# Mutating a minibinder against a UPF0033 domain

The target was a UPF0033 domain-containing protein from Thermodesulfobacteriota: MREKADYSLDFRGAITDLSLLKLRRVFREMKSDQTLEVLGLDPETRSDLFRLLPPVAYELICVEEKENTPIRVHLRKTEN

The starting binder had 79 residues: NPPPIAVASVLIEVDGVQYLVVRFDDGTLVIYRLGDEDPVIVPFSELSPEVQRRVRAAIPVLRARRRARLRRRLRAALQ

The site comprised the target's A14–L18 loop, a helical stretch bearing L20, L21, R24 and R28, and a largely acidic patch from D42 to D48, followed by R51 and L52. The binder met it with loops, three strands and a helix. All structures and binding outcomes here came from computation, not experiment. Each mutant was built on and compared with the template, the best design up to that point.

## V10L/L20I

Binder V10, on the first strand, grazed target D48, while binder L20, on the second, lay against target L20 and L21. The predicted effect of V10L/L20I was favorable for binding, and this mutant became the template.

Binder I20 kept both leucine partners, L10 remained peripheral, and R73 reached target G13 and I15. The larger and the β-branched side chains may have fitted the sheet better, though the contacts singled out neither.

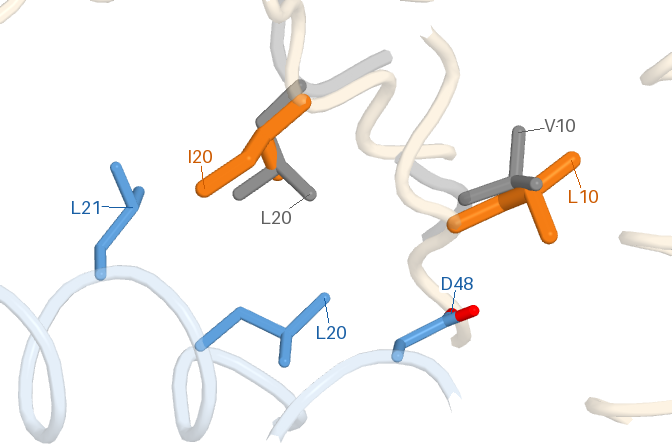
V10L/L20I beside target L20, L21 and D48, with old side chains gray, new ones orange and target residues blue. Each close-up shows one of several predicted models, with close polar atoms joined by dashes; a bond that most other predictions lack is treated as absent in the text.

## L11D/L34D

Binder L11 nestled against target D48, R51 and L52, and binder L34, on the third strand, against target R24. When L11D/L34D was introduced, predicted binding declined sharply.

No reliable complex emerged. Both mutations replaced nonpolar surface with charge, and D11 would probably have been repelled by target D48.

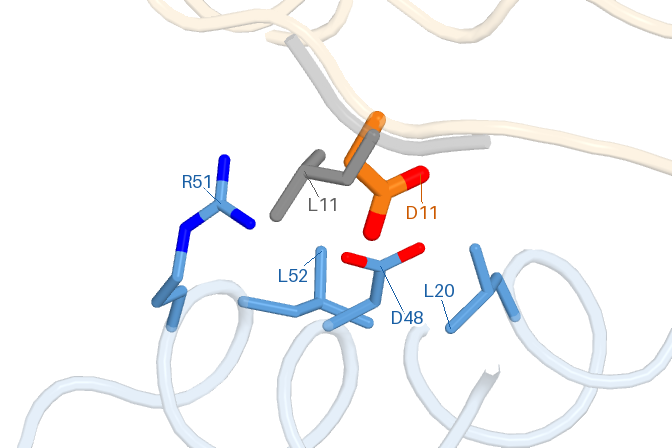
L11D laid onto the template's pose, near target D48, R51 and L52.

## L34M/R72K

Binder L34 rested on target R24, and the helix residue R72 formed salt bridges with target D42 and E44 while touching P43. With L34M/R72K, predicted affinity fell steeply.

M34 added contact with target L21, but K72 bridged only to D42. Lysine may have spanned the acidic pair less well than arginine's broad guanidinium, although methionine could have shared the blame.

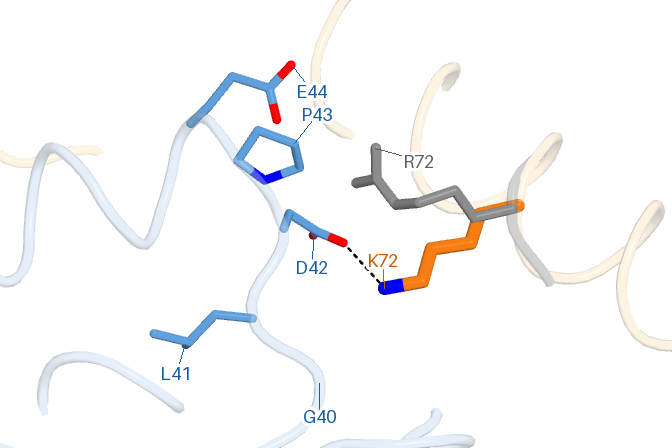
R72K beside target G40 through E44.

## A6S/R65H

Binder A6, in the N-terminal loop, paired backbones with target D17 and touched L18. Binder R65, on the helix, contacted target E44 and formed a salt bridge with D48. A6S/R65H was predicted to be unfavorable for binding.

S6 added a hydrogen bond to target D17 but left L18, and H65 lost the D48 bridge. Both the nonpolar contact and the long cation may have been missed.

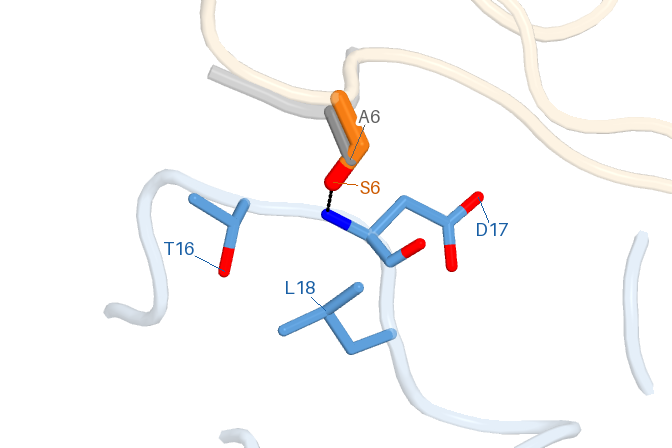
A6S beside target T16, D17 and L18.

## L11D/R65K

Binder L11 and R65 both engaged target D48, through a backbone hydrogen bond and a salt bridge respectively. Once L11D/R65K entered the template, modelled binding deteriorated greatly.

Again the binder could not be placed reliably. Lysine preserved the charge, so suspicion fell on the recurring L11D, though it was never tested alone.

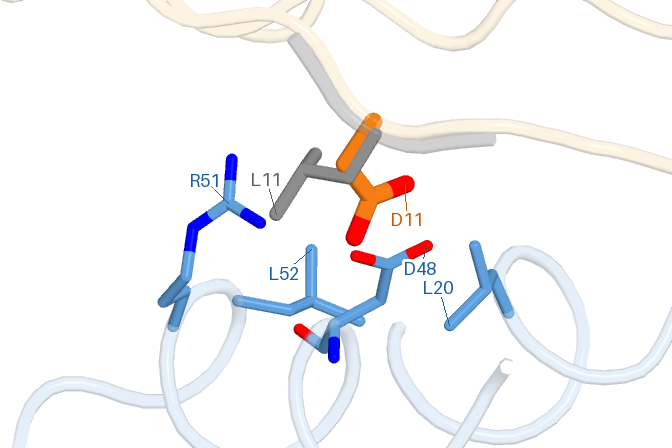
L11D superposed on the template's pose, with target L20, D48, R51 and L52.

## L10Y/A68H

Binder L10 brushed target L20 and D48, and binder A68, on the helix, brushed target E44. Expected affinity dropped heavily with L10Y/A68H.

Both rings stayed marginal to the interface, yet binder R69 lost target A14 and D42. The added bulk perhaps shifted the helix; the direct contacts explained little.

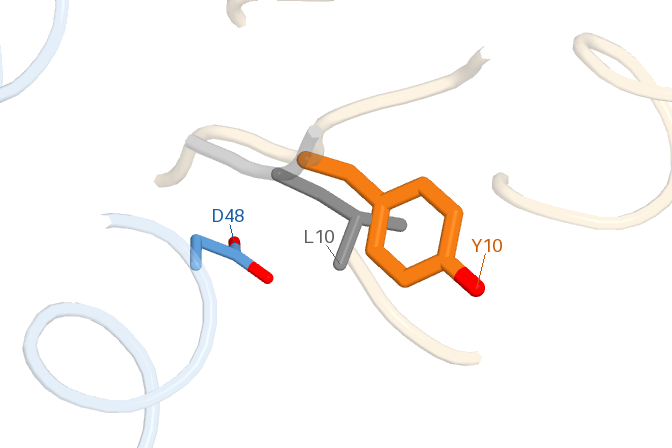
L10Y near target D48.

## L10P/D36N

Binder L10 sat at the edge of the interface, while the loop residue D36 hydrogen-bonded through its backbone to target R28. The computed effect of L10P/D36N was strongly unfavorable.

The model found no dependable arrangement. Proline lacks an amide hydrogen and may have disrupted the strand, while asparagine removed a negative charge near the target's arginines.

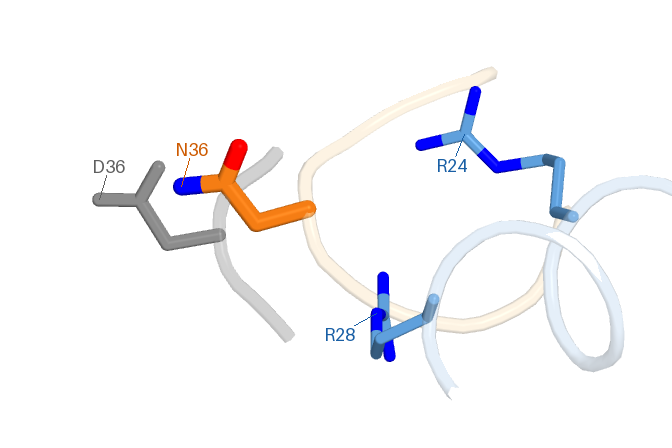
D36N near target R24 and R28.

## P39Y/R72Y

Binder P39 lay in a loop against target L21 and R24, and binder R72 bridged target D42 and E44. When P39Y/R72Y was introduced, predicted binding weakened markedly.

Y39 kept only target L21. Y72 hydrogen-bonded to the backbone of target L41 and I71, but the salt bridges were gone. As with R72K, losing E44 was a plausible cost, confounded by the second mutation.

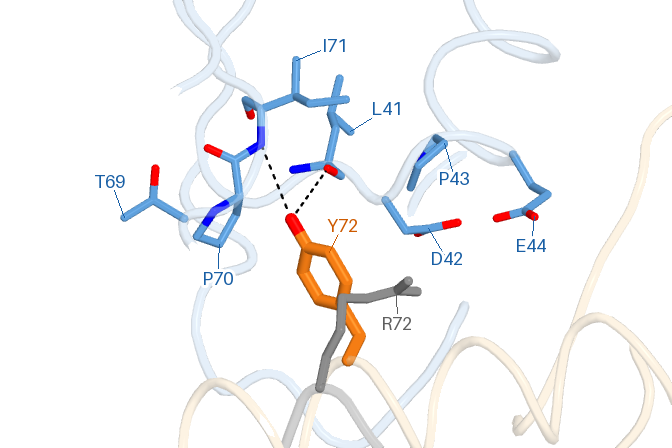
R72Y among target L41–E44 and T69–I71.

## A6E/D36F

Binder A6 paired with the backbone of target D17, and binder D36 offered its backbone to target R28. Predicted affinity went down with A6E/D36F.

F36 preserved its bond. E6 hydrogen-bonded to target S19, but both it and binder S9 lost their bonds to target D17. A carboxylate so near D17 may have displaced the loop.

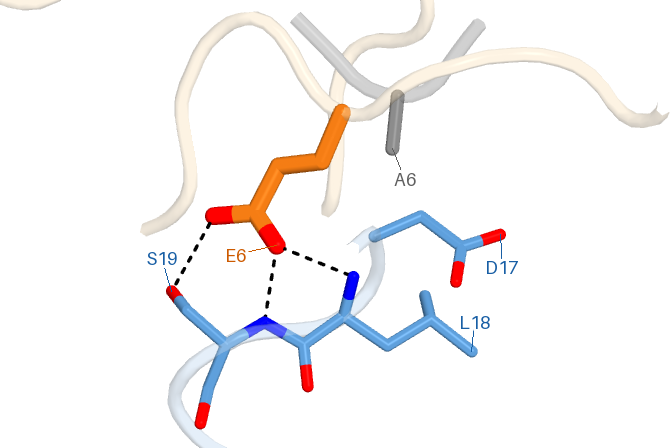
A6E beside target D17, L18 and S19.

## I5A/Q18E

Binder I5 covered target I15 and T16, and binder Q18, on the second strand, hydrogen-bonded to the backbone of target R51. I5A/Q18E was unfavorable for modelled binding.

A5 scarcely reached its partners, and E18 formed no salt bridge with target R51. Alanine was probably too short, and glutamate could not donate a hydrogen bond as glutamine could.

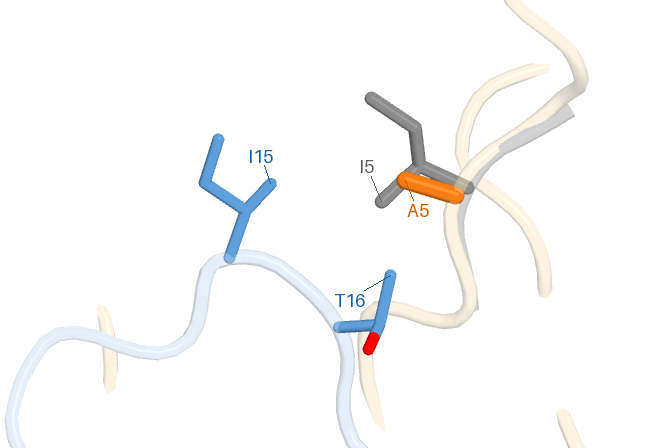
I5A beside target I15 and T16.

## S9K/R73Q

Binder S9, on the first strand, hydrogen-bonded to target D17. Binder R73, on the helix, bonded to the backbone of target G13 and A14 and leaned on I15. With S9K/R73Q introduced, predicted binding improved, and this mutant became the template.

K9 formed a salt bridge with target D17, hydrogen-bonded to S19 and T45, and lay along L20. Q73 largely withdrew, and binder R69 switched its salt bridge from target D42 to D17. Lysine's reach and charge were the likelier source of the gain, though the mutations were not separated.

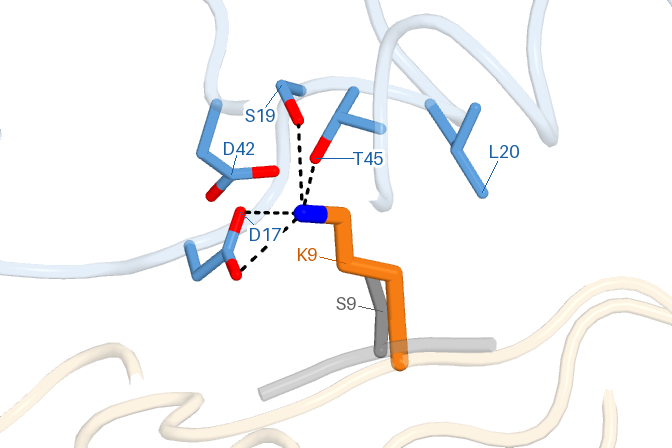
S9K among target D17, S19, L20, D42 and T45.

## K9P/I20F

Binder K9 linked target D17, S19 and T45, while binder I20 sat against target L20 and L21. Computed affinity plunged with K9P/I20F.

No trustworthy complex was obtained. Proline removed the charge and may have distorted the strand, and phenylalanine may have crowded the target's leucines.

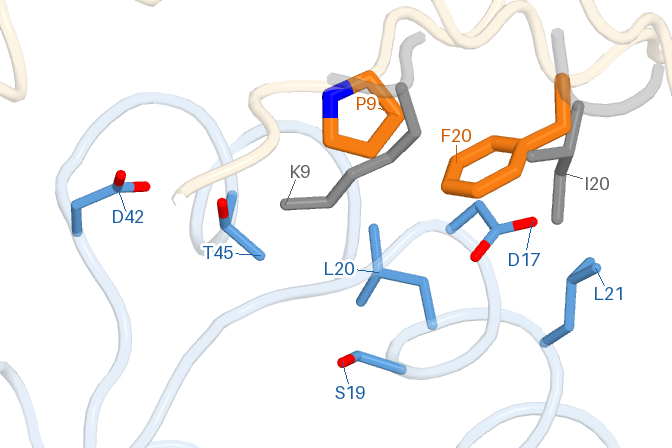
K9P/I20F with target D17, S19, L20, L21, D42 and T45.

## L11M/R65H

Binder L11 lay against target D48, R51 and L52, with backbone bonds to the first two, and binder R65 bridged to target D48. L11M/R65H was predicted to be highly unfavorable.

The binder's placement became uncertain. R65H had retained a defined complex in an earlier background, hinting that even methionine was a poor substitute for leucine.

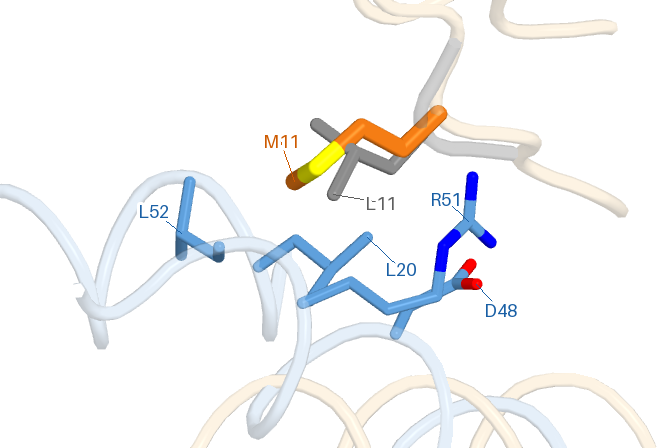
L11M laid onto the template's pose, near target L20, D48, R51 and L52.

## L10V/D38H

Binder L10 only skimmed target D48, as the loop residue D38 did target R24 and R28. When L10V/D38H was introduced, expected binding declined severely.

No convincing pose resulted. Valine had been accommodated in the starting binder, so losing an acid near the arginines may have mattered, but such slight contacts left the cause open.

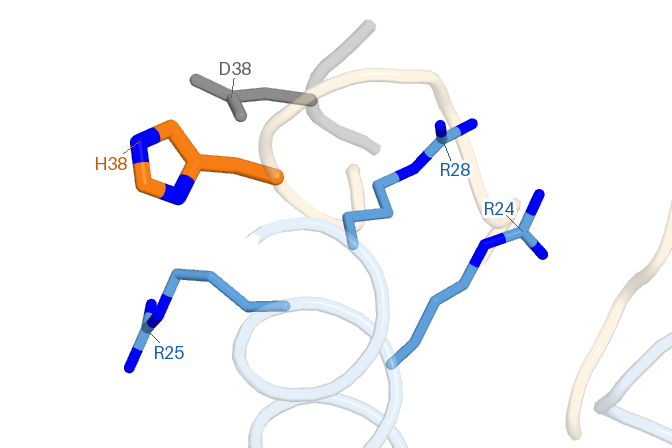
D38H near target R24, R25 and R28.

## K9G/A68I

Binder K9 reached target D17, S19, L20 and T45, whereas binder A68 just met target E44. Predicted affinity was much lower with K9G/A68I.

G9 lost the salt bridge and hydrogen bonds, binder L11 lost its bond to target R51, and I68 gained nothing. Glycine probably emptied the space lysine had filled and loosened the strand, although bulk at binder position 68 was also suspect.

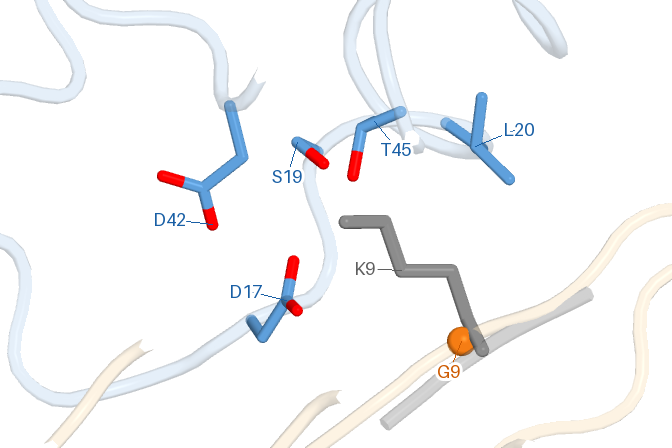
K9G among target D17, S19, L20, D42 and T45.

## I5K/E37D

Binder I5 contacted target I15 and T16, and the loop residue E37 hydrogen-bonded through its backbone to target R24. The modelled effect of I5K/E37D was unfavorable.

D37 retained that bond, while K5 kept target I15 but lost T16. Like alanine, lysine seemed to cover this patch less well than isoleucine.

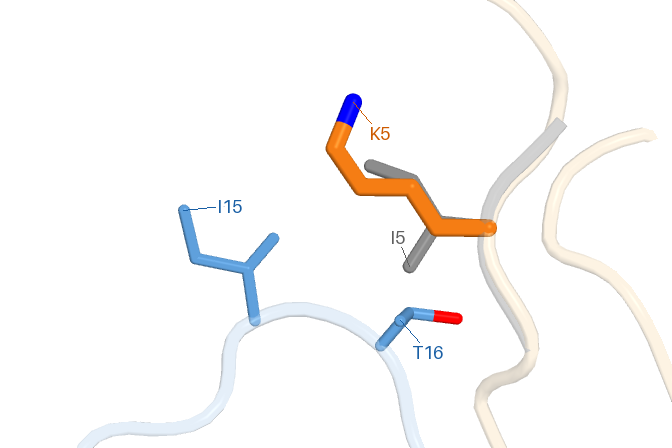
I5K beside target I15 and T16.

## The final design and the target's preferences

The best design carried S9K/V10L/L20I/R73Q. It had a confidently modelled interface and was predicted to bind far better than the starting binder: NPPPIAVAKLLIEVDGVQYIVVRFDDGTLVIYRLGDEDPVIVPFSELSPEVQRRVRAAIPVLRARRRARLRRQLRAALQ

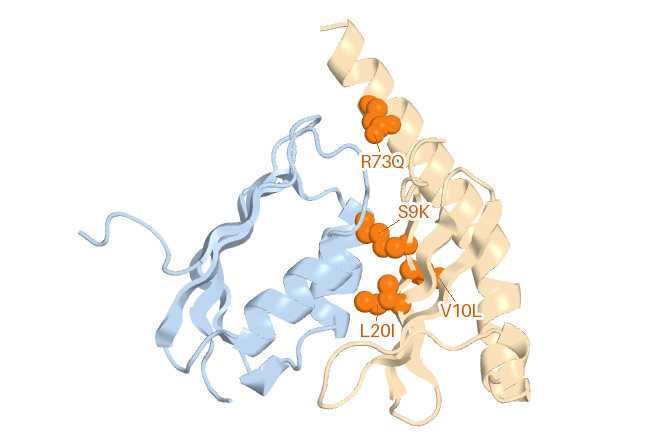
The final complex, with the target pale blue, the binder pale orange and the mutated side chains as orange spheres.

With every mutation made in a pair, preferences at single positions remained inferences. The predictions favored long cations facing the target's acids: binder K9 and R69 at D17, R65 at D48, and R72 across D42 and E44. They also favored aliphatic contacts, with binder I5 on target I15 and T16, A6 beside L18, L11 against D48, R51 and L52, I20 on the leucine pair, and L34 on R24. Binder Q18 supplied a hydrogen bond to target R51, and the acidic G35–P39 loop met target R24 and R28, largely through its backbone.

The predictions argued against acids near target D17 or D48, proline or glycine in the binder's first strand, and replacing binder L11, R65 or R72. Mutants that added bulk at binder position 68 or removed an acid from the loop also fared worse, so even peripheral positions called for caution.